Replacing residues in a nanobody directed at Cwc22

The target is the MI domain of the pre-mRNA-splicing factor Cwc22 from Aspergillus fumigatus.

Target sequence: NLRRTIYLTIMSSIDFEECCHKLMKISLPPGLEPELPSMIIECCSQERTYSKFYGLIGERFAKINRLWSDLFEAAFAKYYDTIHRYETNRLRNIARFFGHMLSTDAIGWHVMSVIHL

Starting nanobody (VHH), with residues numbered sequentially along each chain: EVQLVESGGGLVQPGGSLTLSCAASGFTFSKSHMAWYRQAPGKKRELVAGIESNGRTYYMDSVKGRFTISRDNAKNSVYLQMNSLRAEDTAVYYCARLTVSPDDYEIYEHWGQGTLVTVSS

Here is the predicted structure of the unmutated complex.
């Protein structure tokens, strides 16, 4: 299925440039575009420690097309609702992924509006 | 050492206006993202408005059209103009610096001491 195809593409790629090229070739059915940001973040979360590889992939996609930056911004809101429930390496990797995206202006800082302290 | 000092809070009638100021030091202000948060009694601290280093602004829905955030990089200051104030705007308002560390990509927040705004008839 689509998620498995994305997963295998990410895991088989030598670097982020190759990964992005391969991912851009995947035919995404209309309405399933969110599967791509979801799988990038999921793969990132499963790493032992944060890998810049994932931030670079997310940054590239978000800067190519507003569709992708919008979807990553929506993913920020989704993961933040659960972020304080995770005190694991997974949560740290996700937070660092989004930190990368913010620091490179790949997504807008307005996503911080979902944070309540 | 990062320092953020808010001023301009006070008592104001509904429909009134106030301007909050925040004086910043200890970091490169012109390259920082700044925001205003507020905390009403018994509630969680919430974002009110933010301004990116490039001047782009964003607001929570309930203050759009009433509040304006701005910055003056020459004075290392950020401002919040609050118009058409309502009782529900009563809160302690905090100036914040938002940054991402290049070493670990984590988001860091630095807070001021806060300034009280009371909207009461």
């Amino acid at each position: 299925n689509l998620r498995r195809t994305i997963y295998l593409t990410i895991m088989s790629s030598i670097d982020f440039e190759e990964c992005c090229h391969k991912l851009m070739k995947i035919s995404l059915p209309p309405g399933l575009e969110p599967e791509l940001p979801s799988m990038i973040i999921e793969c990132c979360s499963q790493e032992r420690t944060y890998s810049k590889f994932y931030g670079l992939i997310g940054e590239r996609f978000a800067k190519i097309n507003r569709l992708w930056s919008d979807l990553f911004e929506a993913a920020f809101a989704k993961y933040y609702d659960t972020i304080h429930r995770y005190e694991t390496n997974r949560l740290r990797n996700i937070a660092r992924f989004f930190g990368h995206m913010l620091s490179t202006d790949a997504i807008g800082w307005h996503v911080m509006s979902v944070i309540h302290l | 050492e990062v320092q953020l000092v808010e001023s301009g809070g006070g008592l104001v009638q509904p429909g009134g206006s106030l301007t909050l100021s925040c004086a910043a030091s200890g970091f490169t202000f012109s390259k920082s993202h700044m925001a205003w948060y507020r905390q009403a009694p018994g509630k969680k601290r919430e974002l009110v408005a933010g301004i990116e280093s490039n001047g782009r602004t964003y607001y929570m829905d309930s203050v759009k059209g009433r509040f304006t955030i701005s910055r003056d990089n020459a004075k290392n200051s950020v401002y919040l103009q609050m118009n058409s104030l309502r009782a529900e705007d009563t809160a302690v308002y905090y100036c914040a610096r938002l940054t991402v560390s290049p070493d670990d990509y984590e988001i860091y927040e630095h807070w001021g001491q806060g300034t009280l705004v009371t909207v009461s008839s």

All structures and binding effects described here are computed predictions, not measurements.

Round 1 makes the replacements Y58L/Y105N in the starting design, which serves as the reference, meaning the best design so far. Binder Y58, in CDR2, rests against target W109 and H110. Binder Y105, in CDR3, touches target Y50, K52, R96 and H100 and hydrogen-bonds to that lysine. Were the binder to take on this pair, the predicted result would be a large loss of binding. The variant cannot be placed reliably on the target, so its contacts are unknown. Losing broad aromatic surfaces is a plausible cause, though neither replacement can be blamed alone.

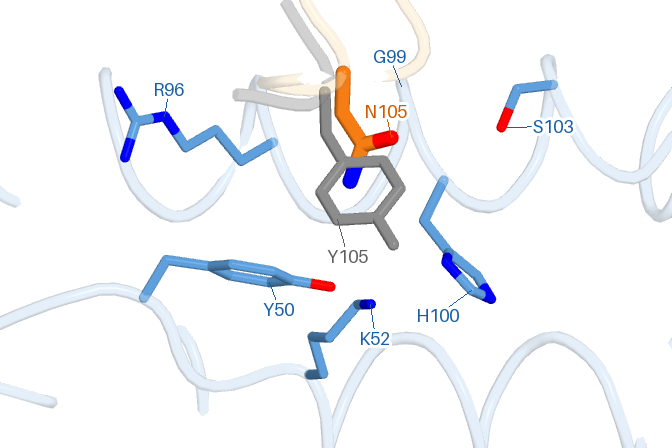
Y105N among target Y50, K52, R96 and H100, with the old side chain gray, the new one orange and target residues blue. Each close-up shows one of several predicted models, with close polar atoms joined by dashes; the text goes by what most predictions agree on, which may be fewer bonds.

Round 2 tries D104W/E106Y in CDR3. Both original residues engage target R96: D104 through a backbone hydrogen bond, E106 through packing and a salt bridge. Placed in the reference, the pair shifts predicted binding very unfavorably, and no trustworthy arrangement of the complex emerges. Bulky neutral rings cannot balance an arginine's positive charge as carboxylates do, which may account for the loss.

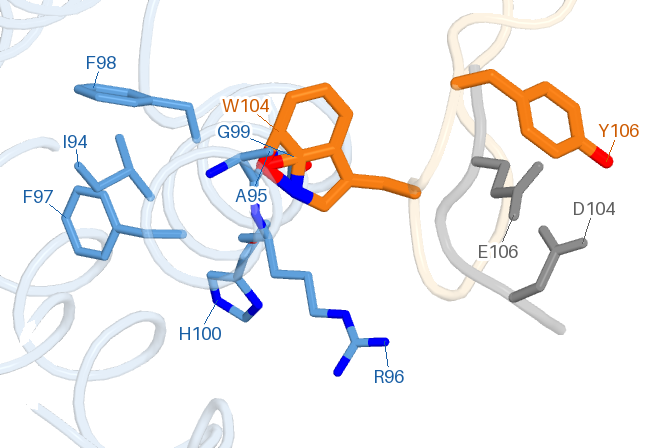
D104W/E106Y near target A95, R96 and H100, with the old binder overlaid on the new pose.

Round 3 tests Y58L/Y105L, again replacing the tyrosine beside target W109 and H110 and the one spanning target Y50, K52, R96 and H100. This variant is predicted to bind far less strongly, and its position on the target is uncertain. With Y58L present, hydrophobic leucine at binder position 105 fares much like polar asparagine, suggesting that greasiness alone does not substitute for this pair of rings.

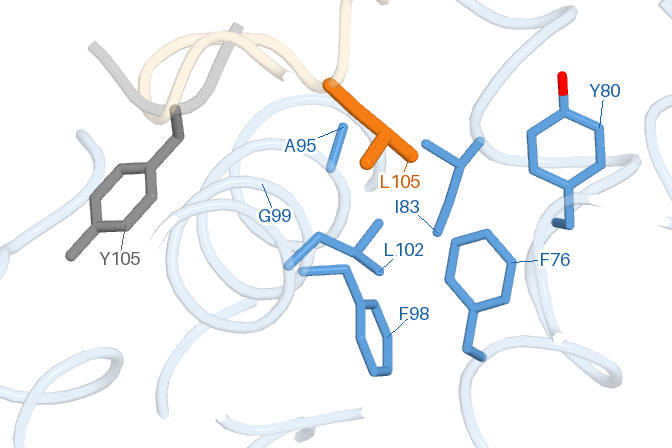
Y105L near target F76, Y80, F98 and L102, with the old binder overlaid on the new pose.

Round 4 combines E52F/Y105N. Binder E52, in CDR2, lies against target W109, hydrogen-bonds to its backbone and sits near the similarly charged target D105, while binder Y105 covers the patch around target R96 and H100. Once these replacements are made, the modelled interaction is severely undermined, leaving no dependable contacts to inspect. Phenylalanine removes a possible charge repulsion, but its bulk, its lack of a hydrogen-bonding group or the missing tyrosine could outweigh that.

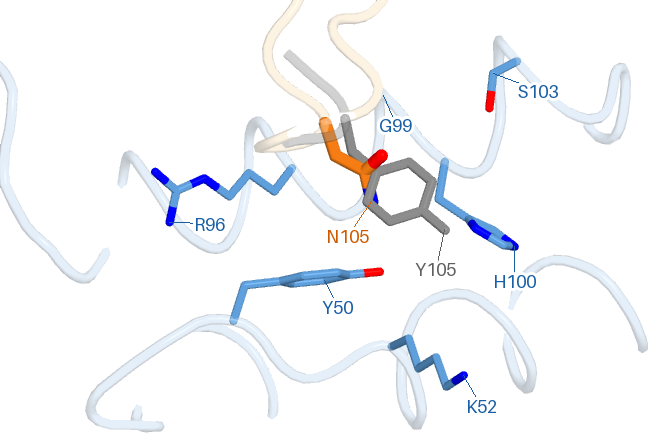
Y105N with target Y50, K52, R96 and H100.

Round 5 introduces D104T/Y105Q. Binder D104 holds target R96 by a backbone hydrogen bond, and its neighbor Y105 reaches target Y50, K52, R96 and H100. Were the binder to adopt both, the expected result would be little change in binding, so the reference stays. T104 keeps the backbone bond, while Q105 touches only R96. Elsewhere, binder I107 meets target F76, binder R45 loses its backbone bond to target L117, and binder E52 is no longer close to target D105. These shifts may offset one another, and in this combination the tyrosine appears dispensable.

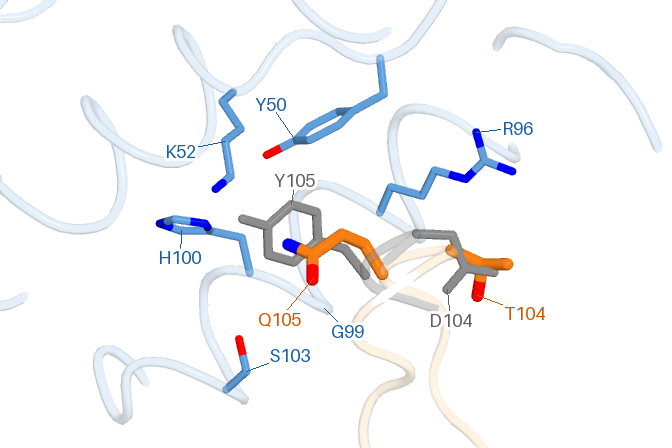
D104T/Y105Q with target Y50, K52, R96 and H100.

Round 6 makes E52G/Y105N, replacing the glutamate bonded to target W109 and the tyrosine bonded to target K52. In the reference, this pair shifts computed binding unfavorably. G52 has no lasting contact, and N105 touches target R96 and H100 only. Binder L47 reaches target H110 and binder Y58 bonds to the backbone of target W109, but the bond between binder R45 and target L117 disappears. Reduced contact at the replaced positions may explain the decline. Since it is milder than in round 4, glycine seems easier to accommodate than phenylalanine alongside Y105N.

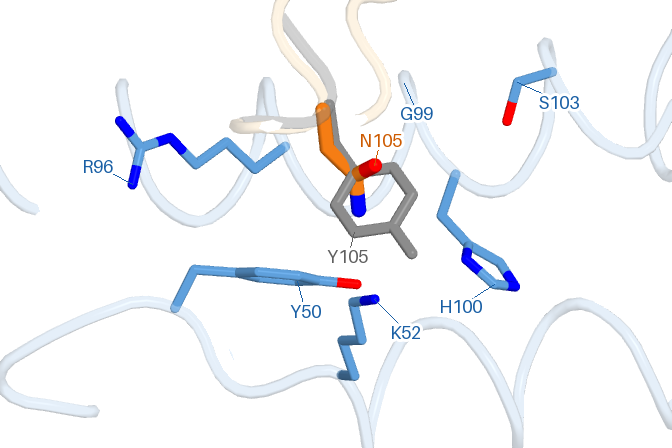
Y105N beside target R96, G99, H100 and S103.

Round 7 applies K31S/L98W, still to the starting design. Binder K31, in CDR1, makes no consistent contact, and L98, in CDR3, leans on target W109. The K31S/L98W variant is predicted to bind more strongly, and it becomes the reference. S31 remains out of contact, whereas W98 spreads across target W109, M112 and I115. Binder Y105 and I107 also settle against target G99. Fuller coverage of a hydrophobic patch is the likely reason, although a contribution from K31S cannot be excluded.

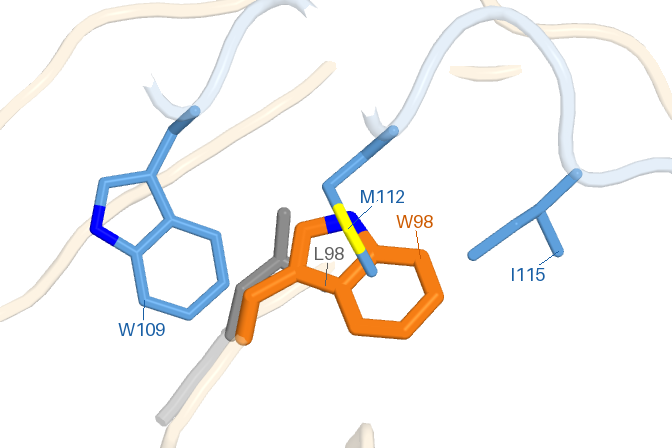
L98W with target W109, M112 and I115.

Round 8 adds Y58F/T99S to this reference. Binder Y58 lies on target W109 and H110, and T99, in CDR3, only grazes W109. Once the pair is introduced, the predicted interaction is roughly preserved, and neither replacement is kept. Both new residues touch what their predecessors did, suggesting that the tyrosine hydroxyl matters little. Binder Y37 gains contact with target L117, binder M60 with target S113, and binder D104 forms a salt bridge to target R96. Extra contacts in a model thus need not bring a predicted gain.

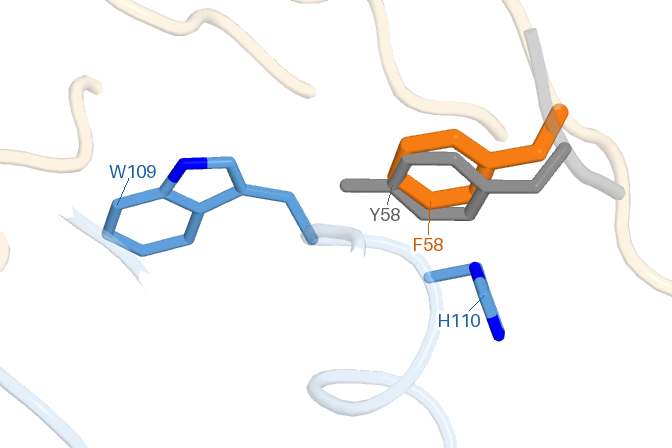
Y58F with target W109 and H110.

Round 9 tests Y58S/V100N. Besides the ring against target W109 and H110, this replaces a CDR3 valine nestled among target G99, S103 and W109. Were the binder to take on both, the result would be a steep loss of predicted binding. Its placement is too uncertain to assign contacts. Small polar side chains probably suit the surface around the target tryptophan poorly, though the two effects cannot be separated.

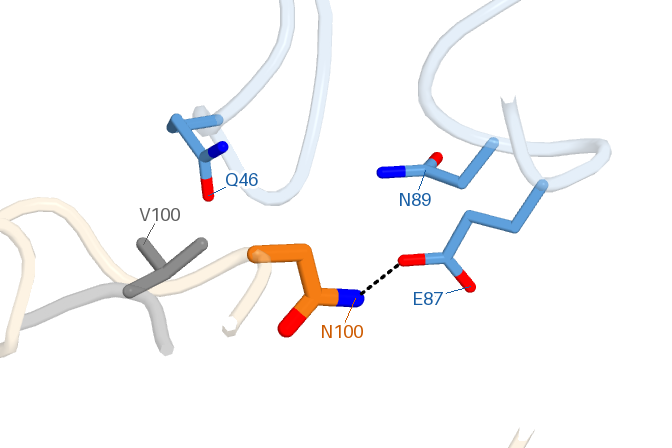
V100N near target Q46, E87 and N89, with the old binder overlaid on the new pose.

Round 10 tries W98M/T99Y, where binder W98 covers target W109, M112 and I115 and T99 skims W109. The pair leaves modelled binding about where it was, and the reference stands. M98 retains W109 and M112 but not I115, and Y99 still only brushes W109. Binder Y105 bonds to target K52 and binder I107 reaches target W109, while both leave target G99. Methionine and tryptophan each reach M112, which the original leucine does not, so hydrophobic reach may matter more here than aromaticity.

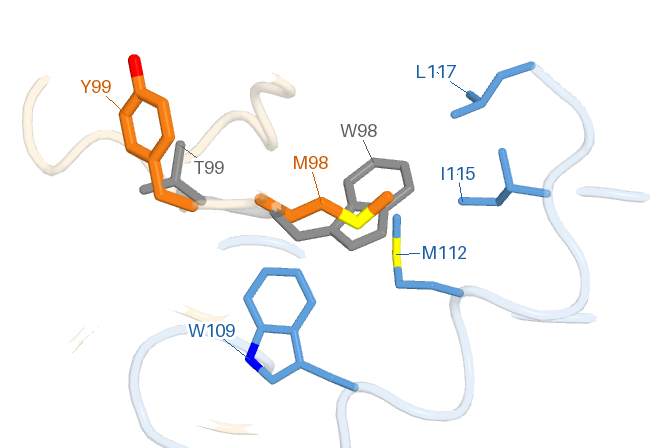
W98M/T99Y with target W109, M112, I115 and L117.

Round 11 makes Y58F/P102K. Binder Y58 contacts target W109 and H110, while P102, in CDR3, has no stable partner on the target. Once these are made, the computed interaction is slightly strengthened, and both pass into the reference. F58 keeps the ring's contacts and K102 makes none that persist. Binder Y37, M60 and I107 gain contacts with target L117, S113 and W109 respectively, and binder E52 no longer sits near target D105. Because Y58F brings no clear gain in round 8, P102K may help indirectly, perhaps by freeing the loop from proline's backbone constraint.

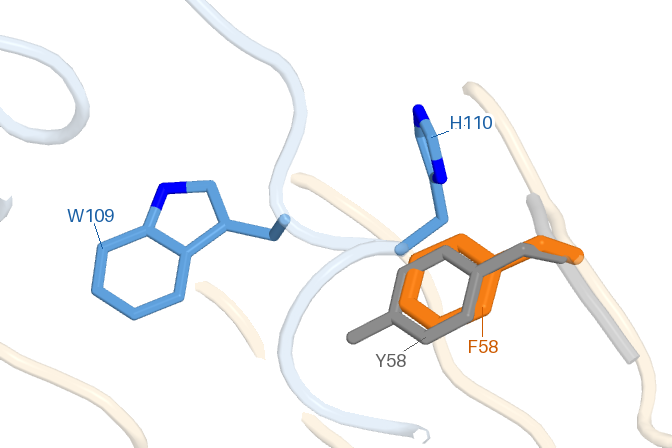
Y58F beside target W109 and H110.

Round 12 tests T99S alone, at the binder position that lightly touches target W109. The T99S variant is expected to bind about as strongly as the reference and is not carried forward. Serine makes the same glancing contact. Binder D104 gains packing and a salt bridge with target R96, and binder Y105 trades packing against target K52 for a hydrogen bond. With serine and tyrosine both tolerated, this side chain seems to contribute little.

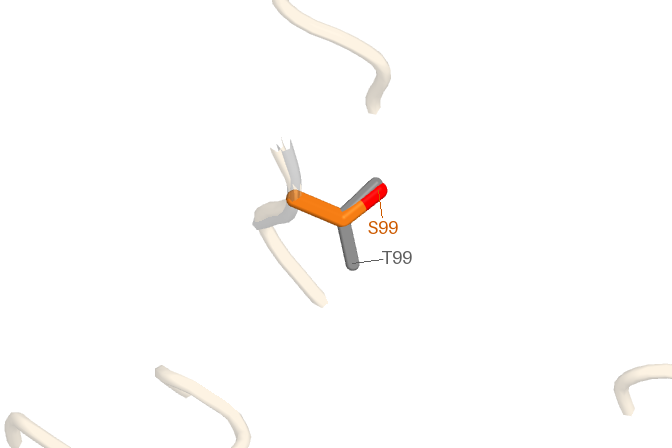
T99S, with no target residue near enough to be drawn.

Round 13 makes E52D, shortening the binder glutamate that touches target W109 and bonds to its backbone. Were the binder to take on E52D, the expected result would be essentially unchanged binding, so E52 stays. D52 loses steady contact with the target, while binder Y105 gains a hydrogen bond to target K52. The glutamate's contacts therefore look expendable, which hints that Y105N or the loss of the acid lies behind rounds 4 and 6.

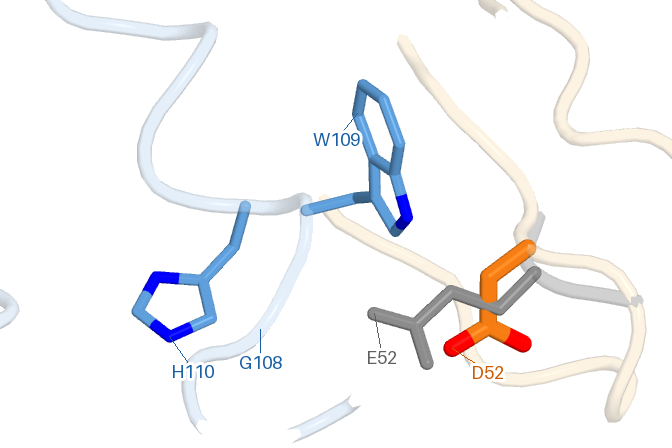
E52D with target G108, W109 and H110.

Round 14 introduces Y108E at a binder CDR3 position with no persistent target contact. Placed in the reference, Y108E favorably shifts predicted binding and is kept. E108 also stays off the target, and the only contact gained is a salt bridge between binder D104 and target R96. That bridge also appears in rounds 8 and 12 without benefit, so the contacts do not explain this result.

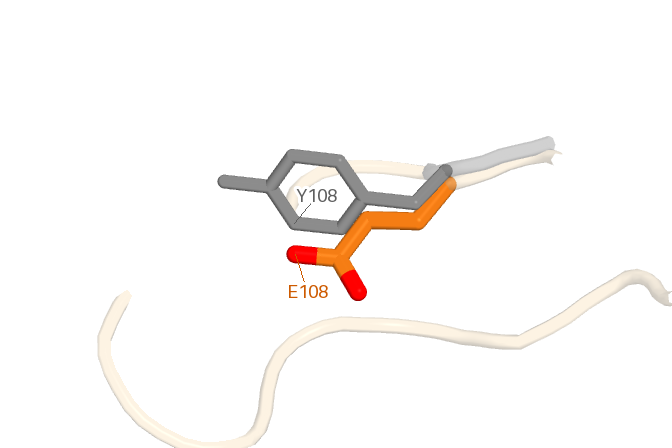
Y108E, with no target residue within drawing range.

The best design overall carries K31S/Y58F/L98W/P102K/Y108E. It is predicted to bind far better than the starting nanobody, with moderate confidence in the modelled interface.

Final sequence: EVQLVESGGGLVQPGGSLTLSCAASGFTFSSSHMAWYRQAPGKKRELVAGIESNGRTFYMDSVKGRFTISRDNAKNSVYLQMNSLRAEDTAVYYCARWTVSKDDYEIEEHWGQGTLVTVSS

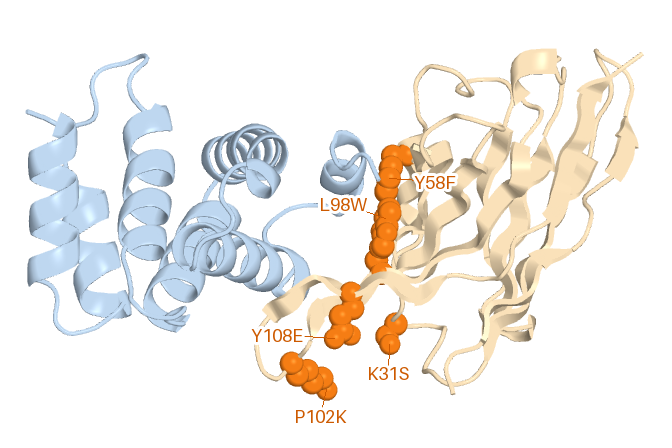
The whole final complex, with the target pale blue, the binder pale orange and side chains that differ from the start as orange spheres.

The predictions favor a binder that surrounds target W109 and M112 with hydrophobic side chains: an aromatic ring at binder position 58, a far-reaching residue such as tryptophan or methionine at 98, and nonpolar V100 and I107. Binder H33 adds a hydrogen bond to W109, while framework L47 and M60 meet target S113 and framework R45 meets target L117. Those framework residues, H33 and I107 are never replaced, so their roles rest on modelled contacts alone.

Around target R96, the predictions favor keeping acidic E106 and the broad ring of Y105 on the binder, with D104 supplying a backbone bond and a further salt bridge, although D104T/Y105Q is tolerated. Binder position 99 is permissive, 52 accepts either acid, and 108 favors glutamate over tyrosine despite lying off the interface. The changes to avoid, each seen only as part of a pair, are leucine or serine at 58, asparagine at 100, asparagine or leucine at 105, phenylalanine or glycine at 52, and bulky aromatics in place of the acids at 104 and 106.